# A nanobody against Clostridium SecB

The target is the Clostridium protein-export chaperone SecB: MSKSSLTFKHYIVERVSFEINLEYSGRDLDVEMDLDTSNEIDGDNFATILDLDLFPEAVKNDFPFNMKVRLIGLFTIQNDEKEEIKESYIEKNSVSILFPYLRSIVSTYTANSNVNTTILPTINVIKYLEKKRRKDAEV

The starting nanobody, numbered sequentially like the target rather than by an antibody scheme: EVQLVESGGGLVQPGGSLRLSCVGSGRNFDRYSIGWYRQAPGQEPEFLARINILGKILYADSVKGRFTISRDLAKSTVYLQMDYLKPEDTAVYYCNAEKSINRITAWGQGTQVTVSS

Co-folded model of the target and the binder:
């Protein structure tokens, strides 16, 4: 009989950058983002790192601003789990837990920055990352 | 995808020092854990030091106190300062990049370090 538990301890916003594009044309456009993930594992503890680049290279691409966020989530896994389940927790569940916080950070910051409030899209973040990884492999 | 180039190797006398550089090309160097390894002919690669994505540093016992790893993200570079070099430190030195455990790494092509009178 196994106990299965992924514990989310807390998150840290390691850094945020925001740079407005004062020369933005005002065109109508959809949210453009690049989201990447990494992990650091130390025994039963791990960190999941989300790196967001919202509206990348905004001046060159005529986007309204560029915003970057590194969000770090700290987690614990019970050591009696199967390795496949641990990998799923690290690669998938931790990201799903963290993404709503990332969305909140973006919406709050853009609302306070007197730009159009930007809310990260309601997406399946795991499918987004799987699709991104598939595209990288095809190149 | 990050590409890595090592430099700074050479011939040095016992007791001397060298500083190796691992320069990354490509975007987002700060998203990688960078480690240093060395390999003498006919031997398996030996781990030396690592600076992880969050800046935590780990050293192998064999080099603790003599080698120092550091990172300059503005230059996309990780350094290995090697002091009090011994003939046993003679090897090809490599850096690698990891993003997650058991996940795609990149390796440099290596730089030769020879410690000899």

All structures and binding outcomes here are computed predictions, not measurements.

## CDR3 and the target's helices

Trial 1 makes I101Y/N102R in CDR3. Binder I101 rests against target I41, while N102 has no stable partner. For this variant, the predicted strength of binding grows, and it becomes the running best. Y101 keeps target I41, reaches helix residues E87 and I90, and hydrogen-bonds to E83, which R102 only grazes. A ring spanning strand and helix is the likelier cause, though the mutations are not tested separately.

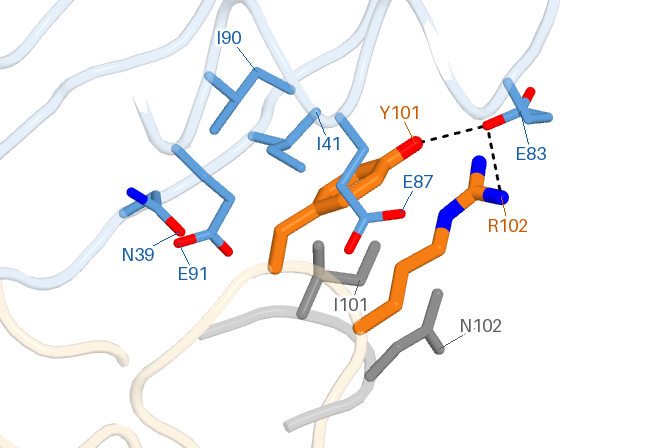
I101Y/N102R near target I41, E83, E87 and I90, with old side chains gray, new ones orange and target residues blue. These views use one predicted model apiece and draw its polar contacts as dashes; the text goes by what most predictions agree on, which may be fewer bonds.

## CDR2 and the strand around target E40

Trial 2 makes S33G/N52I/L54P/R102S. Binder S33 brushes target E40, N52 lies against it, L54 covers target I49 and I72, and R102 grazes target E83. The binding prediction is far weaker than for the running best. The variant cannot be placed reliably on the target. Proline may distort CDR2 and sacrifice a hydrophobic contact, but any of the mutations could contribute.

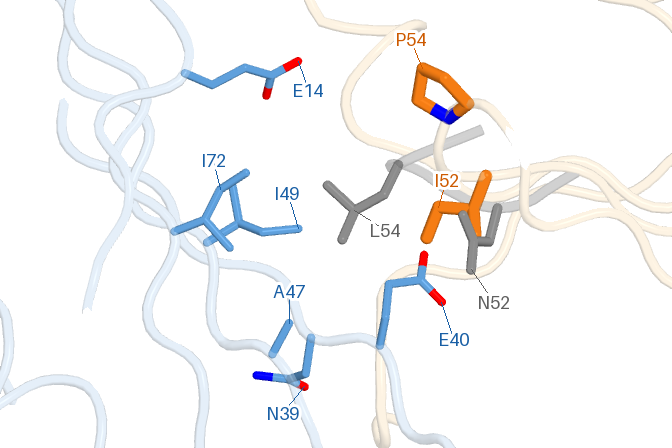
L54P and N52I laid onto the earlier design's pose, near target E40, I49 and I72.

Trial 3 makes N52G/K56L/L58K/S100G. Binder N52 lies against target E40, K56 forms a salt bridge with target D42, L58 has no lasting contact, and S100 skims target N39 and E91. With these mutations, the binder is expected to bind more tightly, and all are carried forward. L56 lies across target E40 and D42, K58 hydrogen-bonds to the backbone of target I41, and binder L54 gains a backbone hydrogen bond to E40. The glycines hardly touch the target and may let the loops settle closer, though credit belongs to the set.

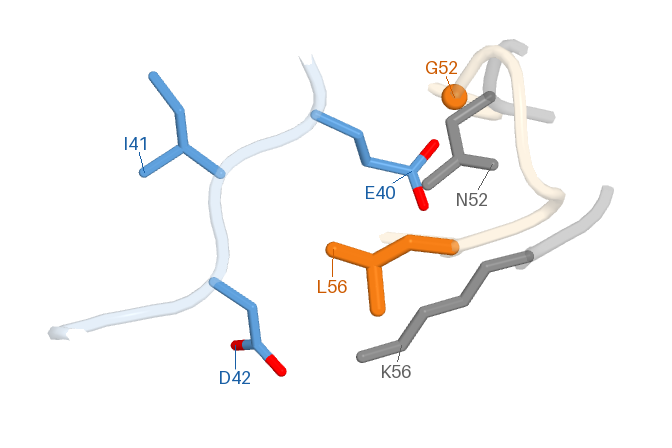
K56L and N52G beside target E40, I41 and D42.

Trial 4 makes L56H/G100A. Binder L56 covers target E40 and D42, while G100 skims target N39 and E91. The binder bearing this pair underperforms the running best in predicted binding. H56 keeps E40 and adds a backbone hydrogen bond to it but leaves D42, and A100 gains nothing. Either the lost contact or the loss of glycine's flexibility could be responsible.

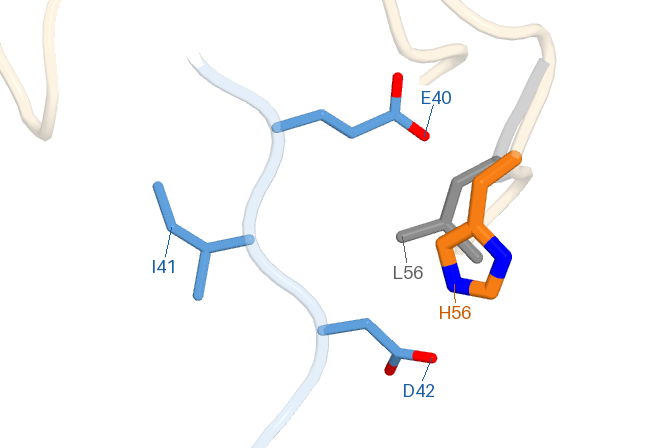
L56H beside target E40, I41 and D42.

Trial 5 makes I57L, at a CDR2 position with no regular target partner. With leucine present, the binder's predicted hold on the target stays about the same, and the mutation is not kept. L57 finds no partner either, as might be expected of a conservative swap outside the interface.

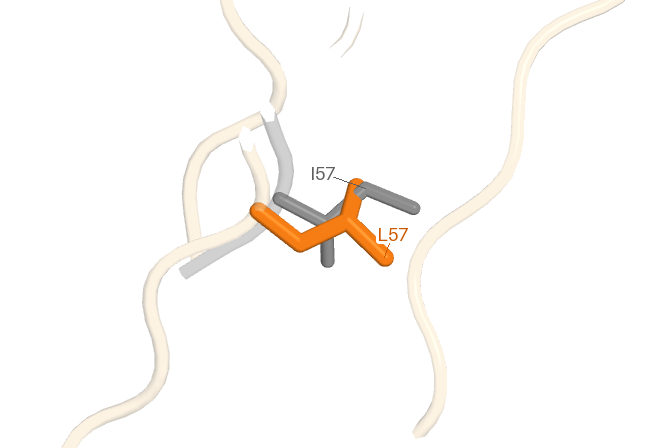
I57L, with no target residue near enough to be drawn.

Trial 6 makes G55V, where the binder's glycine just brushes target E40. For the G55V variant, the predicted strength of binding shrinks. Valine touches E40 just as lightly, so direct contacts do not explain the result. Its branching close to the backbone may suit this loop poorly.

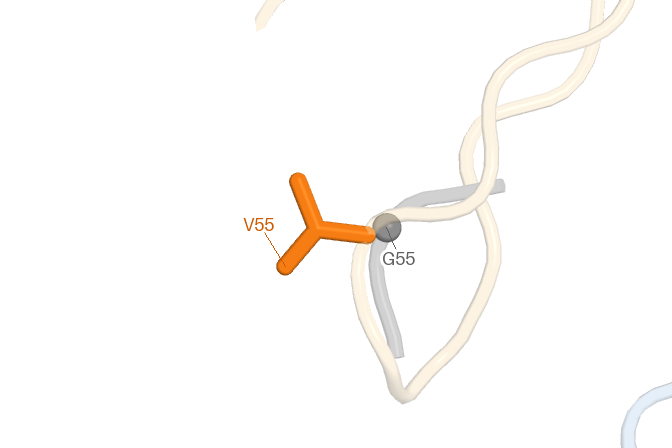
G55V, with no target residue within drawing range.

## The charged contacts of CDR1 and CDR3

Trial 7 makes D30K/R103Y. Binder D30 forms a salt bridge with target R15 and a backbone hydrogen bond to target R70. Binder R103 pairs with target E91 and lies against target R133, despite their like charges. The binding call is a large predicted weakening relative to the running best. K30 keeps only the backbone bond and Y103 only the contact with R133. Both salt bridges vanish and a positive charge now sits by the target's arginines, so either mutation could be costly.

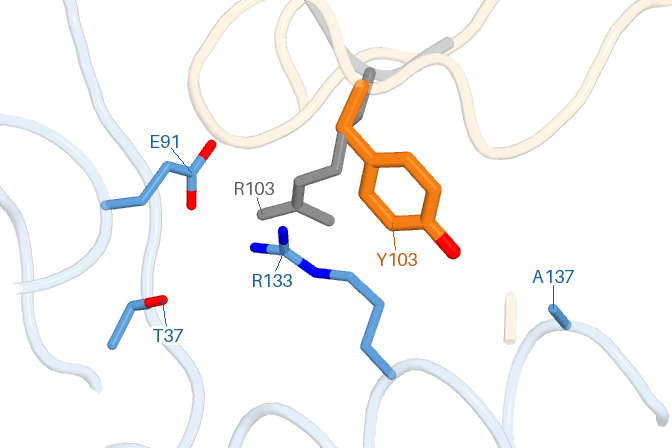
R103Y among target T37, E91, R133 and A137.

Trial 8 makes R31Y. Binder R31 lies against target D36 and D51 and forms salt bridges with both. With R31Y, the binder is expected to bind less tightly. Tyrosine still touches both aspartates but cannot offset their charge. Since the mutation comes alone, it suggests that this acidic patch needs a positive charge as well as a side chain to cover it.

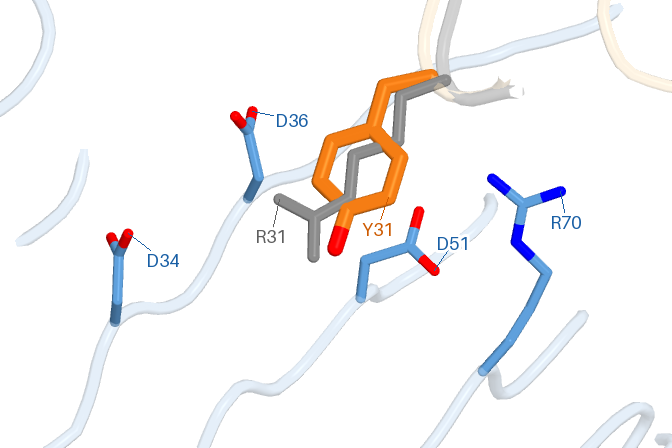
R31Y facing target D34, D36, D51 and R70.

Trial 9 makes R31N/G52T, replacing that same arginine and the binder glycine that grazes target E40. The binder bearing these mutations falls far below the running best in predicted binding. N31 hydrogen-bonds to target D36 and R70 in place of the salt bridges. T52 touches and hydrogen-bonds to target E40, but binder L56 loses E40 and K58 loses its bond to target I41. Neutral hydrogen bonds are probably a poor substitute for the charge, and threonine may also displace CDR2.

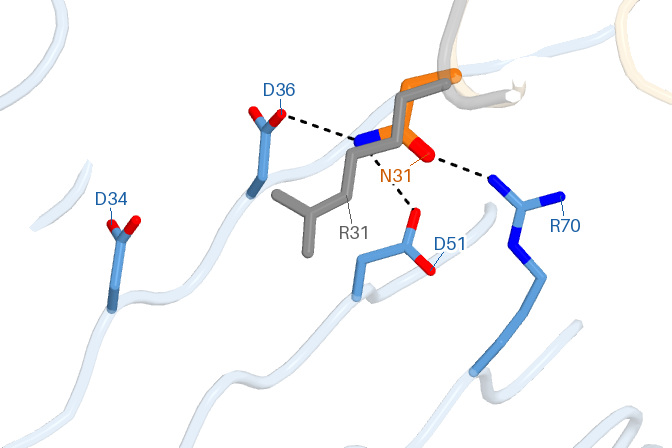
R31N facing target D34, D36, D51 and R70.

## CDR2 and CDR3 along the target's strands

Trial 10 makes K58L/G100Y. Binder K58 hydrogen-bonds to the backbone of target I41, and G100 skims target N39 and E91. With both mutations present, the binder's hold is predicted to loosen. L58 contacts nothing consistently. Y100 reaches target R133 and hydrogen-bonds to D136, but binder Y101 loses its backbone bond to target E91, and R103 leaves R133. The new ring may gain its contacts at its neighbors' expense, although K58L could also account for the decline.

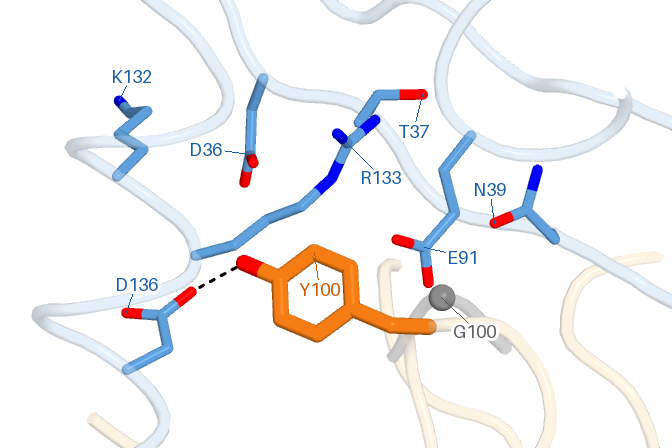
G100Y near target T37, N39, E91, R133 and D136.

Trial 11 makes I53K/K99N. Binder I53 touches target I49 and makes a backbone hydrogen bond to target E40. Binder K99 lies along target D36 and S38, with a salt bridge to D36. For this variant, the predicted strength of binding shrinks sharply. No dependable bound arrangement emerges. Placing a charge at a hydrophobic contact and removing one from an acidic contact are both plausible causes.

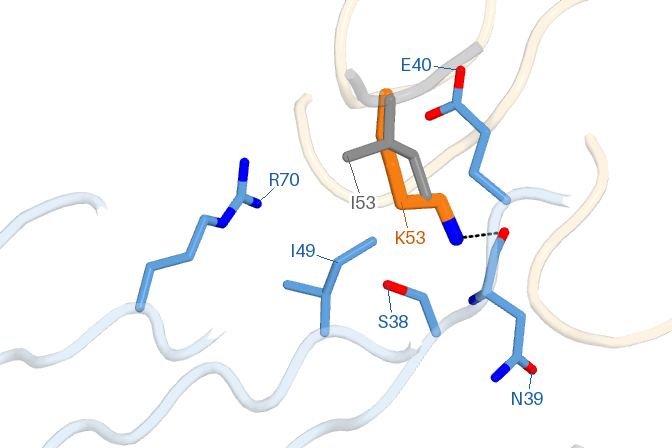
I53K near target S38, E40, I49 and R70.

Trial 12 makes L56K/G100S/Y101I/R102N, restoring starting residues. Binder L56 covers target E40 and D42, G100 skims target N39 and E91, and R102 grazes target E83. Binder Y101 spans target I41, E87, I90 and E91, hydrogen-bonding to E83 and, through the backbone, to E91. Predicted binding is weakened relative to the running best. K56 regains its salt bridge with D42 and S100 touches the target only lightly, while I101 keeps just I41 and N102 has no partner. Binder K58 also loses its bond to I41. The lost helix contacts are a likely cause, in keeping with trial 1.

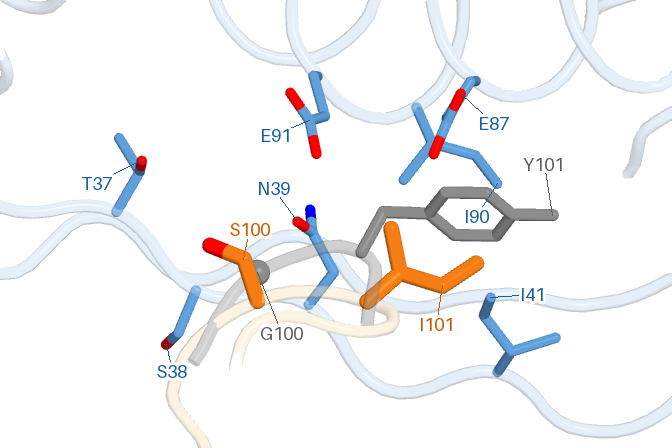
Y101I and G100S near target N39, I41, E87, I90 and E91.

Trial 13 makes G55Y/R102H. Binder G55 and R102 only brush target E40 and E83, respectively. With this pair, the binder is expected to bind about as tightly, and the running best stands. Y55 still brushes E40, and H102 grazes target I41. Both positions seem peripheral in this design. Unless the mutations offset each other, bulk alone cannot explain the result with valine at 55.

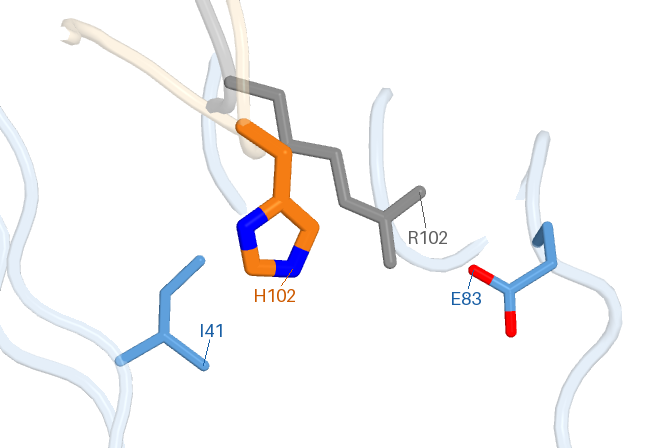
R102H near target I41 and E83.

Trial 14 makes I53W, enlarging the binder residue that touches target I49 and makes a backbone hydrogen bond to E40. The binder bearing I53W underperforms the running best by a wide predicted margin. W53 keeps those contacts and adds target R70 and I72. However, binder L54 loses I49 and I72, and binder D30 trades its backbone bond to R70 for a salt bridge. Tryptophan probably crowds a patch that isoleucine and leucine share comfortably.

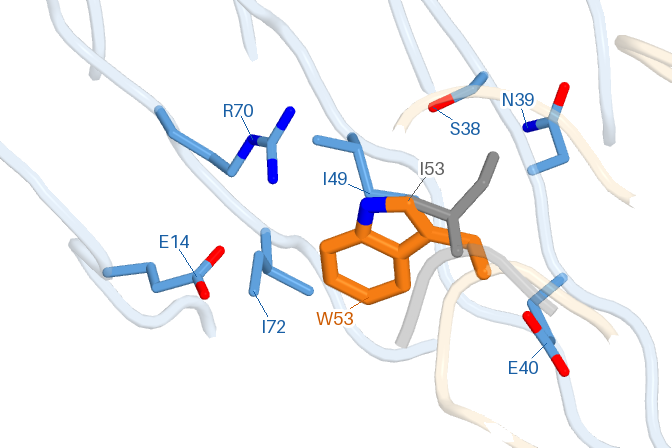
I53W among target E40, I49, R70 and I72.

## CDR3 between strand and helix

Trial 15 makes I104P, at a binder position with no persistent target contact. Provided proline is present, the binder's hold is predicted to tighten, and this design becomes the running best. P104 does not engage the target either. Elsewhere, binder Y101 reaches target K86 and binder D30 gains a salt bridge with target R70, while binder L56 leaves target E40 and K58 loses its bond to target I41. The effect appears indirect, perhaps because proline holds CDR3 in a shape suited to the helix.

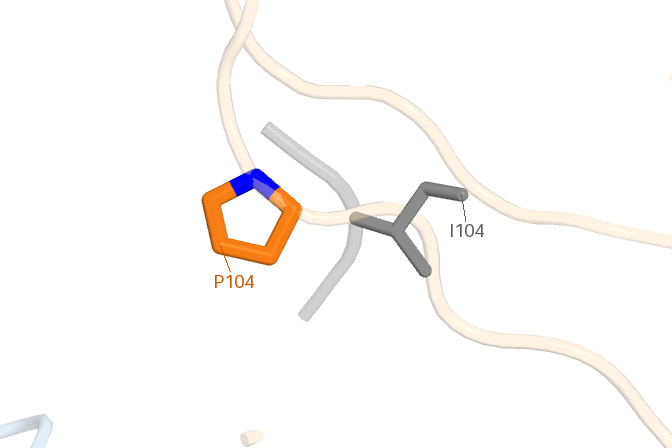
I104P, with no target residue close enough to appear.

Trial 16 makes Y101K/R103N. Binder Y101 now lies against target I41, K86, E87 and I90, with hydrogen bonds to E83 and E91. Binder R103 hydrogen-bonds to target T37 and forms a salt bridge with E91. For this variant, the predicted strength of binding shrinks greatly. K101 retains only E87 and the backbone bond to E91, while N103 just grazes target R133. Binder R102 also slips from E83 and E87 toward E91. Lysine would suit the nearby glutamates in charge, but probably cannot replace a ring over the isoleucines, and the loss of R103 may matter as much.

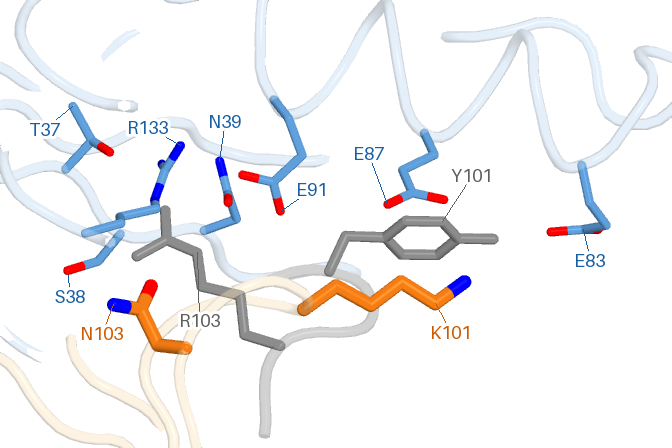
Y101K/R103N near target T37, E83, E87, E91 and R133.

Trial 17 makes G100L, at the binder glycine that skims target N39 and E91. The prediction is for much weaker binding than the running best. L100 presses against target T37 and R133, while binder Y101 loses target K86 and shifts its backbone hydrogen bond from E91 to N39. A side chain here probably pushes CDR3 out of position. Alanine, serine and tyrosine also appear in variants predicted to be weaker, although with other mutations and smaller losses, so the cost does not simply follow size.

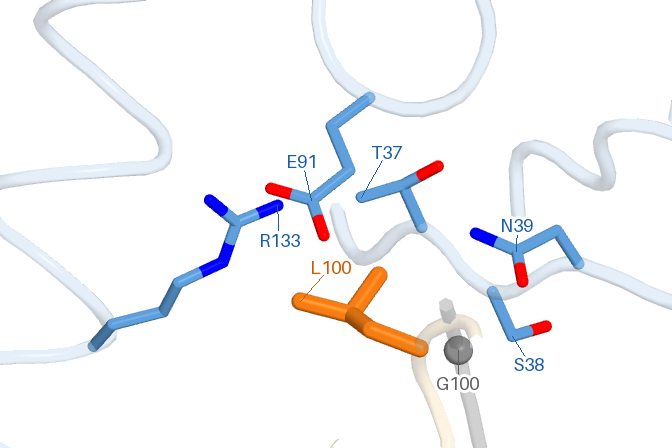
G100L among target T37, N39, E91 and R133.

## The complex and what SecB wants

The overall best is the design from trial 15, carrying N52G/K56L/L58K/S100G/I101Y/N102R/I104P. It is predicted to bind far better than the start, with a confidently modelled interface.

Its sequence is: EVQLVESGGGLVQPGGSLRLSCVGSGRNFDRYSIGWYRQAPGQEPEFLARIGILGLIKYADSVKGRFTISRDLAKSTVYLQMDYLKPEDTAVYYCNAEKGYRRPTAWGQGTQVTVSS

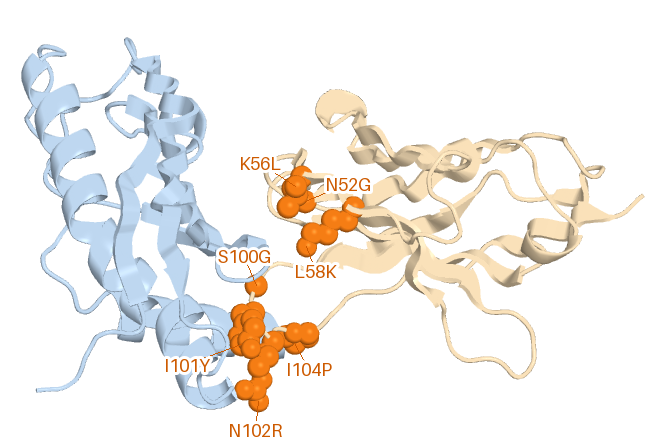
The whole final complex, with the target pale blue, the binder pale orange and side chains that differ from the start as orange spheres.

The predictions favor matched charges around a closely fitted hydrophobic center. Binder R31 should stay positive for target D36 and D51. Binder D30 pairs with target R15 and R70, K99 with target D36, and R103 with target E91. These also look worth keeping, though each is only changed alongside another mutation.

In CDR2, the predictions favor medium aliphatic side chains at 53 and 54 for target I49 and I72, with backbone hydrogen bonds to target E40. Binder L56 and K58 both meet target D42 in the final model, and glycine at 52 may give them room. In CDR3, they favor glycine at 100, a tyrosine at 101 spanning target I41 and the helix around I90, and proline at 104. Binder R102 pairs with target E87 in the final model, but the case for arginine there is weaker.

The changes to avoid are neutral residues at 31, tryptophan at 53, valine at 55 and bulk at 100. At both 53 and 100, a larger side chain adds contacts of its own while a neighbor loses some, and predicted binding falls.